The target is an ACT domain-containing protein from Candidatus Desantisbacteria.

Target sequence: MVNARLGKEVYVETPDEVGMLAKISTVLAGAGINIQAICGYGEGGKAKFRIVTSDNKKTMDTLKPLKFTMKEQEIVFLELEDKTGAISEVCRKLSSEKANLTHIYGTTSSISGKSLLIISSNDNVKIAKLFV

Starting minibinder sequence: SKLIRYLVEILLFPNFNSGVKDDDRADVTVFVNGEEVRTFDVPVKDFGEPLEFEVDVPAGKQPVVAAKIRLNNPKKKVLGALESIRES

Computed backbone of the complex, before any changes:
């Protein structure tokens, strides 16, 4: 069973330095912010992080003293049952529909028993409708 | 504090629209709770096979897995990564 909804992620650009993901994670943990999913990309001498948190506004306020470029941006949340093949089924559907994705990331949690996929595209409403 | 052993799996997705080829390579750095725990050097042709390893994490709350991915050609892009972690 797949539940799709629109939501927002925090996007952060930093210098591409060793230990930057650890630095961000430590700062947010110290502020009591739960990171639900995070993925980083090295590109053109910069590091780009996409972060789903329990409190995006607090996340941005907490990171603000570090002087990074930051914004919220729209994404699609897909919640899946944590069962064999659920993620593969979603990925195959996105491929077969030739969905124009920008990014995909996510994680599973043994506590919740559910997987969380985060999808960014040029038409997030269209993507969310594929899984209604 | 008590340590719990987890199995981590990372599944990578190339962005073929960016011109990524099978012989391109990615450096993947994996973090658990903000600490670097593992690195991989993976050719794109092997994307679709999970990267697997075990890690010991202090008990308390669900560990957070993150990945940082860098292709050997900075003009090309990875679509993303899915991270799975479960108690082993």
């Amino acid at each position: 069973m797949v539940n799709a909804r629109l939501g927002k992620e925090v996007y952060v650009e930093t210098p591409d330095e060793v230990g930057m993901l650890a630095k961000i994670s430590t700062v947010l943990a110290g502020a009591g912010i739960n990171i639900q999913a995070i993925c980083g990309y090295g590109e053109g001498g910069k590091a780009k992080f996409r972060i789903v948190t329990s409190d995006n506004k607090k996340t941005m306020d907490t990171l603000k003293p570090l002087k990074f470029t930051m914004k919220e941006q729209e994404i699609v949340f897909l919640e899946l049952e944590d069962k064999t093949g659920a993620i593969s089924e979603v990925c195959r559907k996105l491929s077969s529909e030739k969905a124009n994705l920008t990014h995909i990331y996510g994680t599973t949690s043994s506590i919740s028993g559910k997987s969380l996929l985060i999808i960014s595209s040029n038409d997030n409403v269209k993507i969310a409708k594929l899984f209604v | 504090s008590k340590l719990i052993r987890y199995l981590v799996e990372i599944l990578l997705f190339p962005n073929f629209n960016s011109g990524v080829k099978d012989d391109d390579r990615a450096d993947v750095t994996v973090f658990v709770n903000g600490e670097e725990v593992r690195t991989f050097d993976v050719p794109v042709k092997d994307f679709g096979e999970p990267l697997e390893f075990e890690v010991d994490v202090p008990a308390g709350k669900q560990p957070v897995v993150a990945a940082k991915i860098r292709l050997n050609n900075p003009k090309k892009k990875v679509l993303g990564a899915l991270e799975s972690i479960r108690e082993s």

All structures and outcomes here are computed predictions, and none has been checked by experiment.

## Mutant 1: F31Y, E83S

In the starting binder, our first baseline, F31 rests against target L21, and E83 pairs its backbone with target G106 and T108. Is the F31Y/E83S mutant predicted to bind more tightly or more loosely?

Prediction: Neither; it roughly matches the baseline, which stays. Y31 keeps the same contact and S83 adds hydrogen bonds to target G106 and T107, while binder L79 loses its packing against target I104. The backbone pairing survives, which may explain the tolerance.

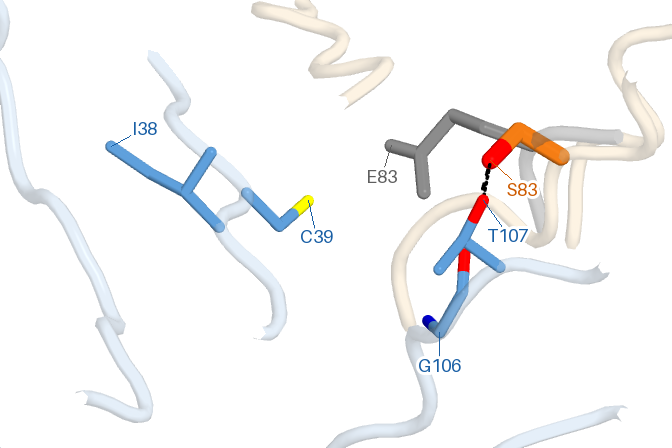
E83S near target I38, C39, G106 and T107, with the old side chain gray, the new one orange and target residues blue. Here and below, any dashes link polar atoms that lie close in one sampled model; the text counts only contacts that most of the models share.

## Mutant 2: K61L, G80V, I85T

Binder K61 has no stable contact, G80 grazes target Y41 and I104, and the I85 backbone bonds to target T108. Do K61L, G80V and I85T weaken or strengthen the modelled association?

Prediction: They weaken it. No reliable bound structure emerges. Valine may crowd the space beside G80, but no single swap can be blamed.

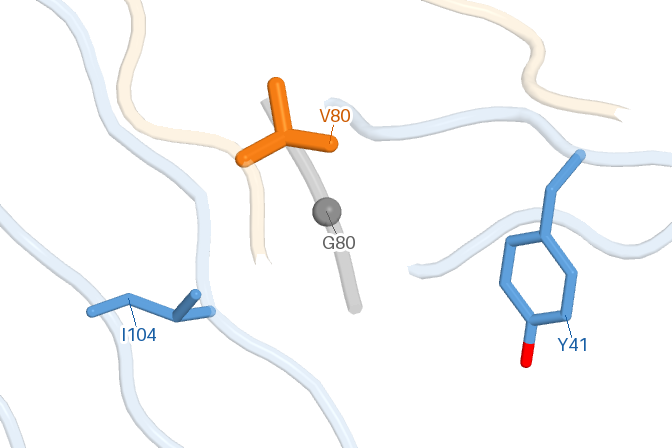
G80V beside target Y41 and I104.

## Mutant 3: F31L, P74N, A81W

Binder F31 contacts target L21, P74 brushes target E43 and G44, and A81 pairs its backbone with target I104. Do F31L, P74N and A81W compromise predicted binding?

Prediction: Yes, they do. The binder's placement becomes uncertain, possibly because tryptophan is too bulky for this paired strand.

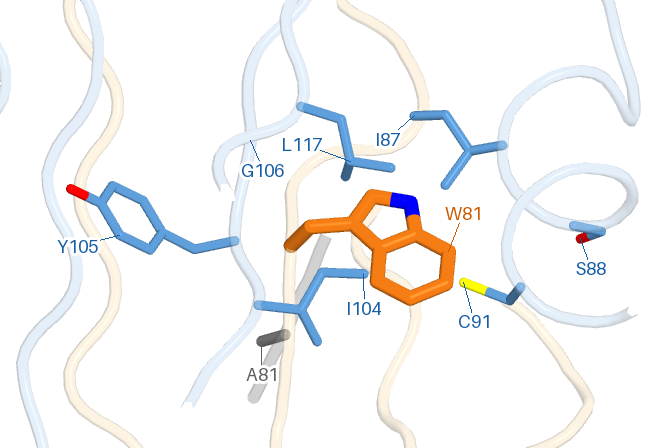
A81W among target I87, C91, I104 and L117.

## Mutant 4: Q62N, I69V

Binder Q62 hydrogen-bonds to target S110 and touches target I111, while I69 pairs its backbone with target G40 and G42. Do Q62N and I69V reduce predicted affinity?

Prediction: Yes, they reduce it. Each side chain shrinks by just one carbon, yet no dependable complex forms. The contacts do not explain why.

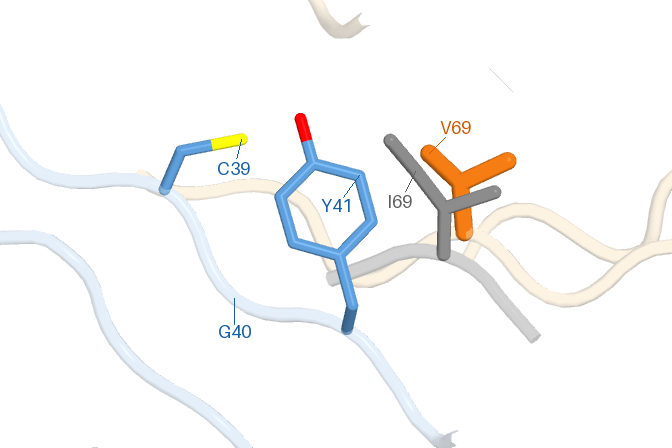
I69V beside target C39, G40 and Y41.

## Mutant 5: F13Y, R86W

Binder F13 lies against target C91 and I104, and R86 forms a salt bridge with target D82. Is the F13Y/R86W mutant expected to be a tighter or a looser binder?

Prediction: Looser. Its position on the target is unresolved. A hydroxyl in a nonpolar patch could be costly, as could removing the charge pair.

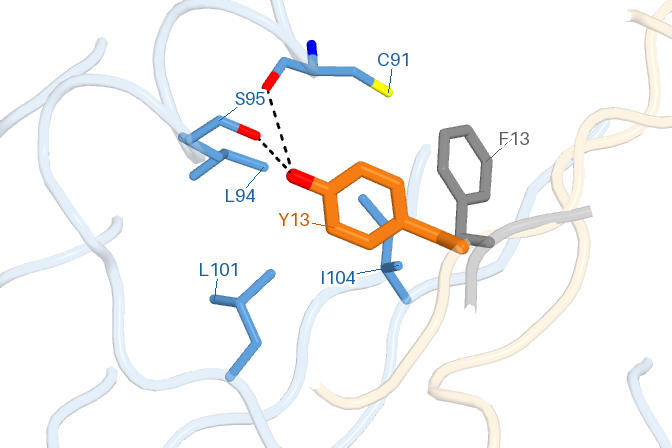
F13Y near target C91, L94, L101 and I104.

## Mutant 6: K68F, L82H

Binder K68 forms a salt bridge with target D16 and touches target G40. Binder L82 sits among target I87, Y105, G106 and L117. Do K68F and L82H weaken or strengthen the modelled association?

Prediction: They strengthen it greatly, and both swaps enter the baseline. F68 covers target G40, Y41, G42, A47 and F49. H82 keeps much of leucine's packing and hydrogen-bonds to the backbone of target T107.

Glycines leave a strand's surface open, which probably suits a flat aromatic ring, while histidine can both fill space and satisfy a polar group. Neither swap can be credited alone.

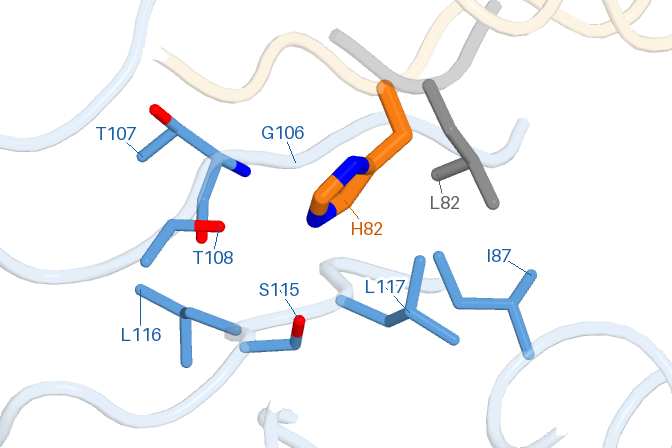
L82H among target I87, G106, T107, S115 and L117.

## Mutant 7: L79A, A81I, E83R

Binder L79 nestles against target L101, H103 and I104, and the backbones of L79, A81 and E83 pair along target I104 to T108. Do L79A, A81I and E83R compromise predicted binding?

Prediction: Yes, severely. No trustworthy complex results. Lost leucine packing or crowding at binder position 81 may unseat the strand.

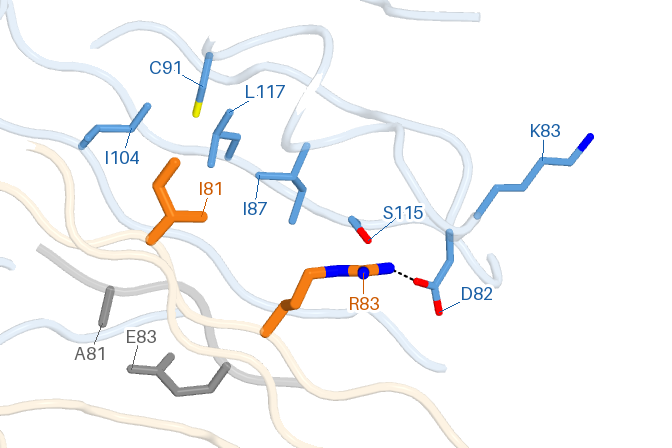
E83R and A81I with target D82, I87, C91, I104 and L117.

## Mutant 8: F13V, G80M

Binder F13 presses against target I87, C91 and I104, while G80 skims target C39, H103 and I104. Do F13V and G80M reduce predicted affinity?

Prediction: Yes, sharply. V13 makes no lasting contact. M80 reaches target I104, but binder L79 loses its packing and backbone pairing there. Valine probably leaves the hydrophobic patch uncovered, and methionine may displace its neighbor.

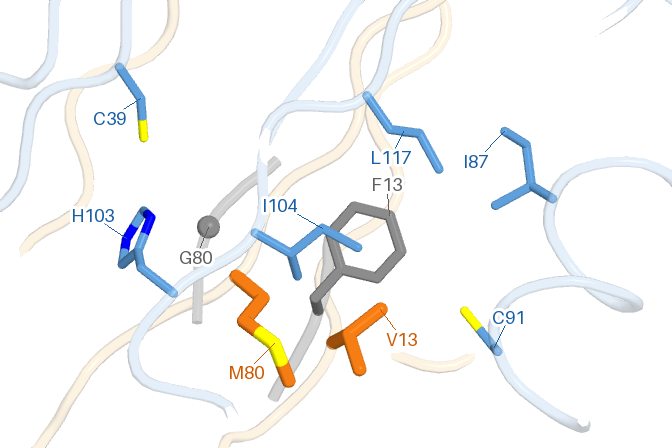
F13V and G80M with target C39, I87, C91, H103 and I104.

## Mutant 9: A67Y, H82M

Binder A67 pairs its backbone with target G40, and H82 sits by target I87 and L117 while bonding to target T107. Is the A67Y/H82M mutant predicted to bind more tightly or more loosely?

Prediction: Much more loosely. The binder cannot be placed with confidence. Tyrosine may crowd the paired strands, and methionine cannot replace histidine's polar ring.

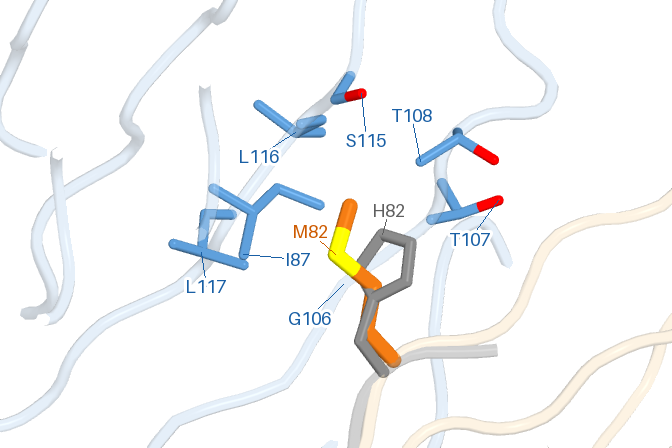
H82M among target I87, T107, S115 and L117.

## Mutant 10: G34Y, S84H

Binder G34 lightly contacts target A22 and S25, and S84 just reaches target T108. Do G34Y and S84H weaken or strengthen the modelled association?

Prediction: They weaken it greatly. Y34 meets target S25 and I35, and H84 bonds to target D82. However, the binder shifts, with F31 losing its packing against target A22 and L79 against target I104. The new contacts seem to come at the expense of the overall fit.

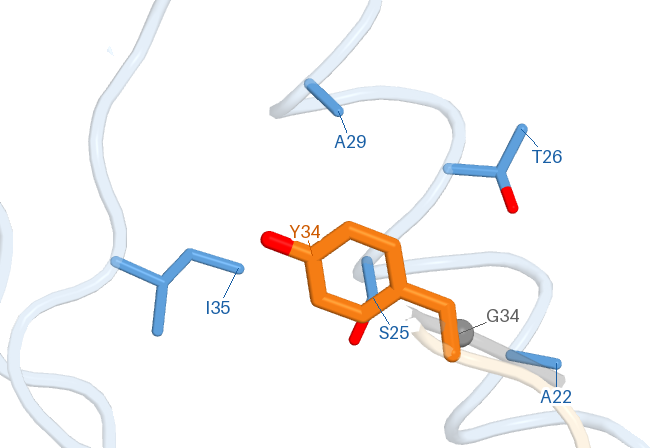
G34Y near target A22, S25 and I35.

## Mutant 11: L11Q, A67P, E83F

Binder L11 touches target I87. The A67 backbone pairs with target G40, and the E83 backbone bonds to target G106, T107 and T108. Do L11Q, A67P and E83F compromise predicted binding?

Prediction: No, they improve it, and all three join the baseline. P67 keeps its backbone bond and adds packing against target C39, F83 retains the backbone bonds, and Q11 only grazes target I87. Binder Q62 and L79 gain hydrogen bonds to target T108 and Y41, respectively. Proline may stiffen the strand in a suitable shape, though its contribution is not isolated.

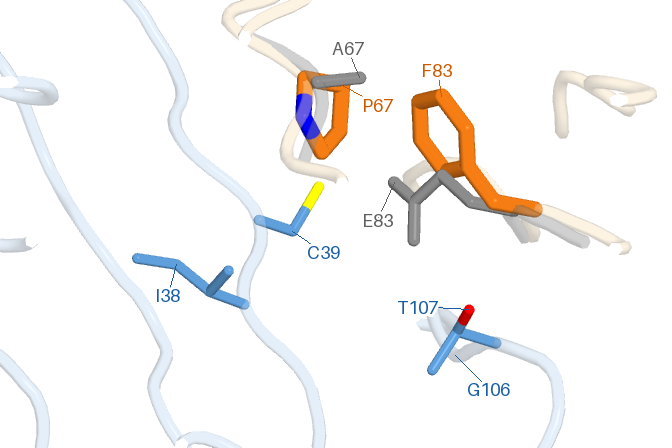
E83F and A67P near target I38, C39, G106 and T107.

## Mutant 12: R70L, F83Y

Binder R70 forms a salt bridge with target D16, and the F83 backbone bonds along target G106 to T108. Do R70L and F83Y reduce predicted affinity?

Prediction: Yes, by a wide margin. L70 touches target G42 instead. Y83 bonds to the backbone of target I38, but binder positions 62, 83 and 85 lose their bonds to target T108. The missing salt bridge plausibly contributes.

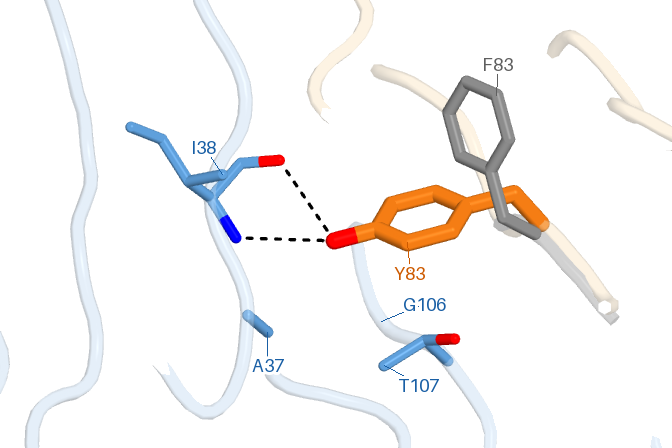
F83Y near target A37, I38, G106 and T107.

## Mutant 13: I69K, I85T, R86E

The binder's backbone bonds to target G40 and G42 at I69, and to target T108 at I85. Binder R86 now lacks a regular partner. Is the I69K/I85T/R86E mutant expected to be a tighter or a looser binder?

Prediction: Far looser. No clear binding arrangement remains. Burying lysine's charge between the paired strands is one possible cause.

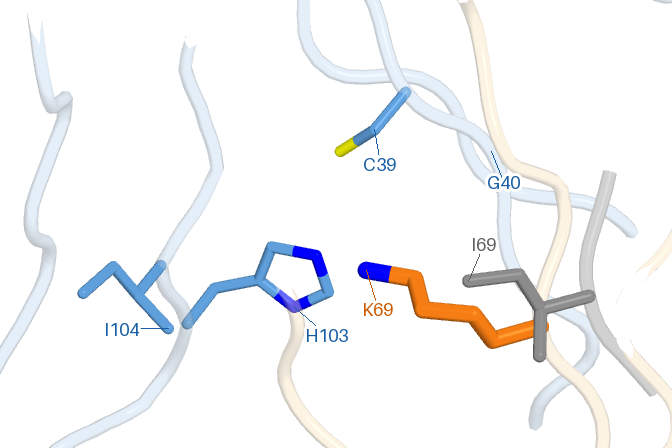
I69K near target C39, G40, H103 and I104.

## Mutant 14: Q11I, K61T, S84T

These binder residues make only glancing contacts: Q11 with target I87, K61 with target N34, and S84 with target D82 and T108. Do Q11I, K61T and S84T weaken or strengthen the modelled association?

Prediction: They weaken it. I11 and T61 have no persistent contacts, T84 behaves like serine, and binder Q62 loses its bond to target T108. These small changes offer no clear explanation.

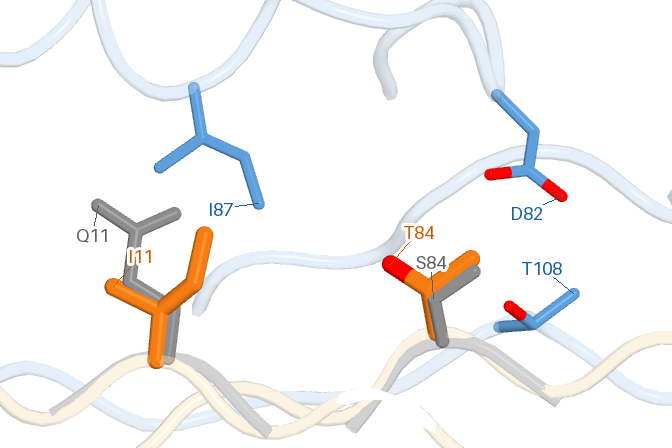
S84T and Q11I with target D82, I87 and T108.

## Mutant 15: F31M, V64L, I69Q

Binder F31 touches target L21, V64 touches target I35, and I69 pairs with target G40 and G42. Do F31M, V64L and I69Q compromise predicted binding?

Prediction: Yes, heavily. M31 also reaches target A22, and L64 reaches target I38, which binder A66 loses. Q69 keeps its backbone bonds, so the cost may lie in its polarity or in the rearranged packing.

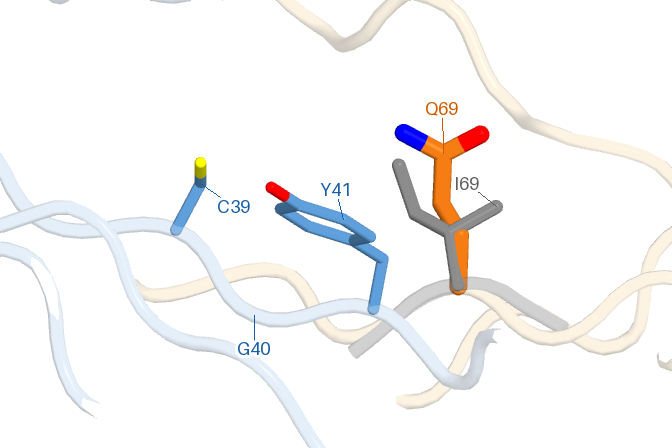
I69Q beside target C39, G40 and Y41.

## Mutant 16: I69F, H82S

Binder I69 pairs with target G40 and G42. Binder H82 fits against target I87, G106, T107 and L117, and now bonds to target S115. Do I69F and H82S reduce predicted affinity?

Prediction: Yes, greatly. F69 adds contacts with target C39 and Y41, but S82 retains only target I87. Serine probably leaves histidine's pocket underfilled, though F69 could also contribute.

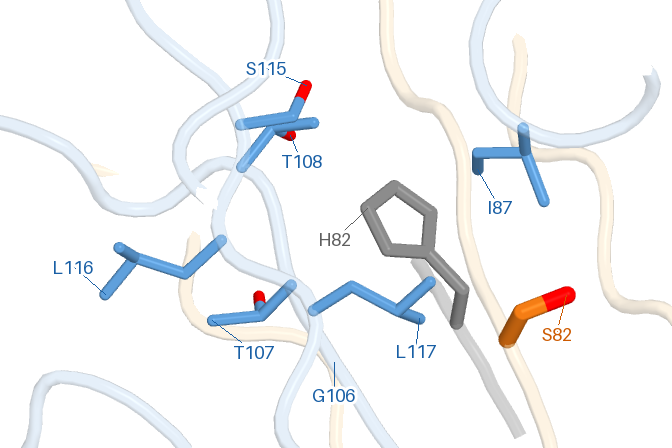
H82S among target I87, G106, T107, S115 and L117.

## Mutant 17: F68S, R70N, F83E

Binder F68 covers target G40 to G42, A47 and F49, R70 pairs its charge with target D16, and F83 bonds along target G106 to T108. Is the F68S/R70N/F83E mutant predicted to bind more tightly or more loosely?

Prediction: More loosely. S68 merely brushes target L21 and G40. New hydrogen bonds from N70 to target G42 and from E83 to target T107 apparently fail to offset the lost ring packing and salt bridge.

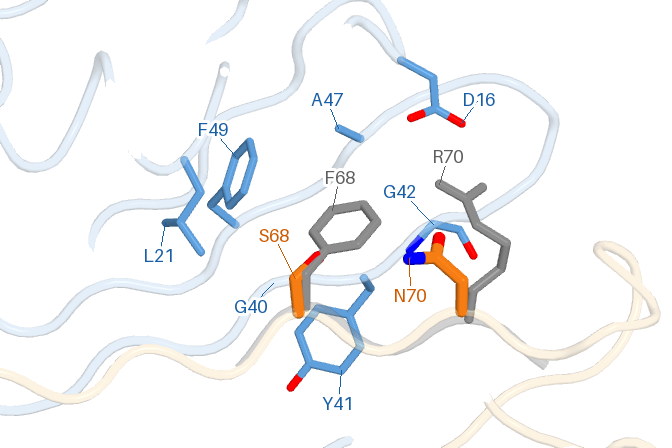
F68S and R70N near target D16, G40, G42, A47 and F49.

## Mutant 18: F68Q, G80W, H82G

Binder F68 lies by target G40 and F49, G80 skims target C39, Y41 and I104, and H82 occupies the pocket by target L117. Do F68Q, G80W and H82G weaken or strengthen the modelled association?

Prediction: They weaken it drastically. No convincing complex appears, plausibly because two well-packed rings disappear while a bulky one enters a narrow space.

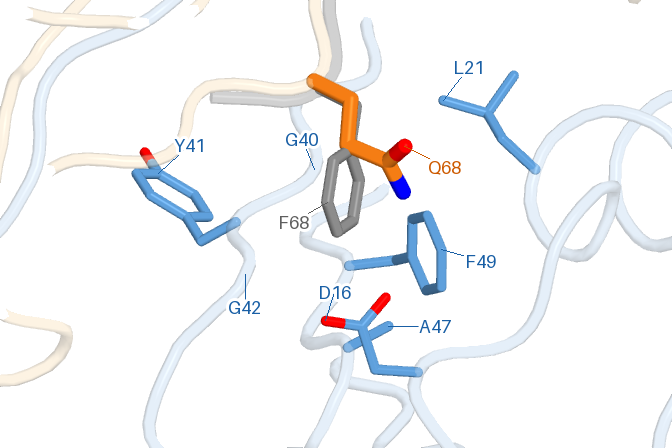
F68Q, laid onto the baseline's pose, near target G40, Y41, G42, A47 and F49.

## Mutant 19: F31Y, F83Y

Binder F31 rests on target L21, and the F83 backbone bonds along target G106 to T108. Do F31Y and F83Y compromise predicted binding?

Prediction: No, the mutant roughly matches the baseline, which is kept. Y31 preserves its contact. Y83 gains packing and a hydrogen bond with target T107 but stops pairing with target T108. This tolerance suggests that R70L was the main liability in mutant 12.

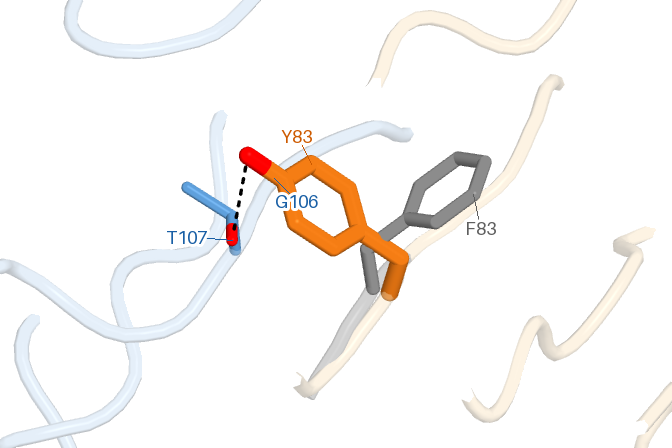
F83Y beside target G106 and T107.

## What the predictions favor

The best design is mutant 11, which carries L11Q, A67P, K68F, L82H and E83F and is predicted to bind far better than the start.

Final sequence: SKLIRYLVEIQLFPNFNSGVKDDDRADVTVFVNGEEVRTFDVPVKDFGEPLEFEVDVPAGKQPVVAPFIRLNNPKKKVLGAHFSIRES

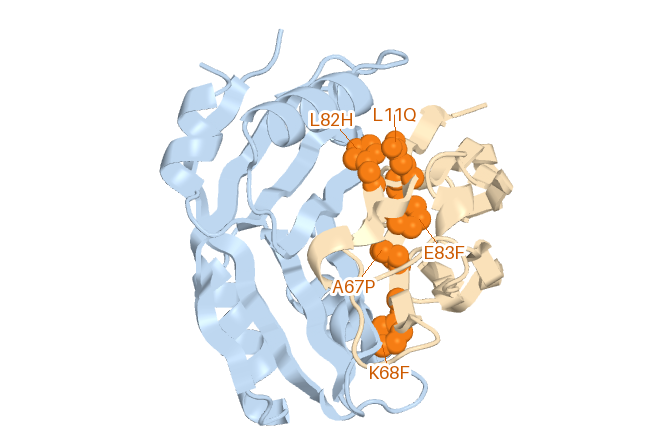
The final complex, with the target pale blue, the binder pale orange and side chains that differ from the start as orange spheres.

The predictions favor two binder strands that pair with the target's backbone: positions 67 to 69 along target G40 to G42, and positions 79 to 83 along target I104 to T108. The first does best with proline at 67, an aromatic ring at 68 and isoleucine at 69, followed by arginine at 70 facing target D16. The second does best with leucine at 79, small residues at 80 and 81, and a histidine at 82 that both packs and hydrogen-bonds. Binder F13 covers the hydrophobic patch at target I87, C91 and I104, while binder positions 31 and 83 tolerate some variation.

Because the swaps come in groups, individual preferences remain inferences. The predictions argue against shrinking binder residues 13, 68, 79 or 82, adding bulk at 34, 80 or 81, putting a polar side chain at 69, or removing the charge at 70.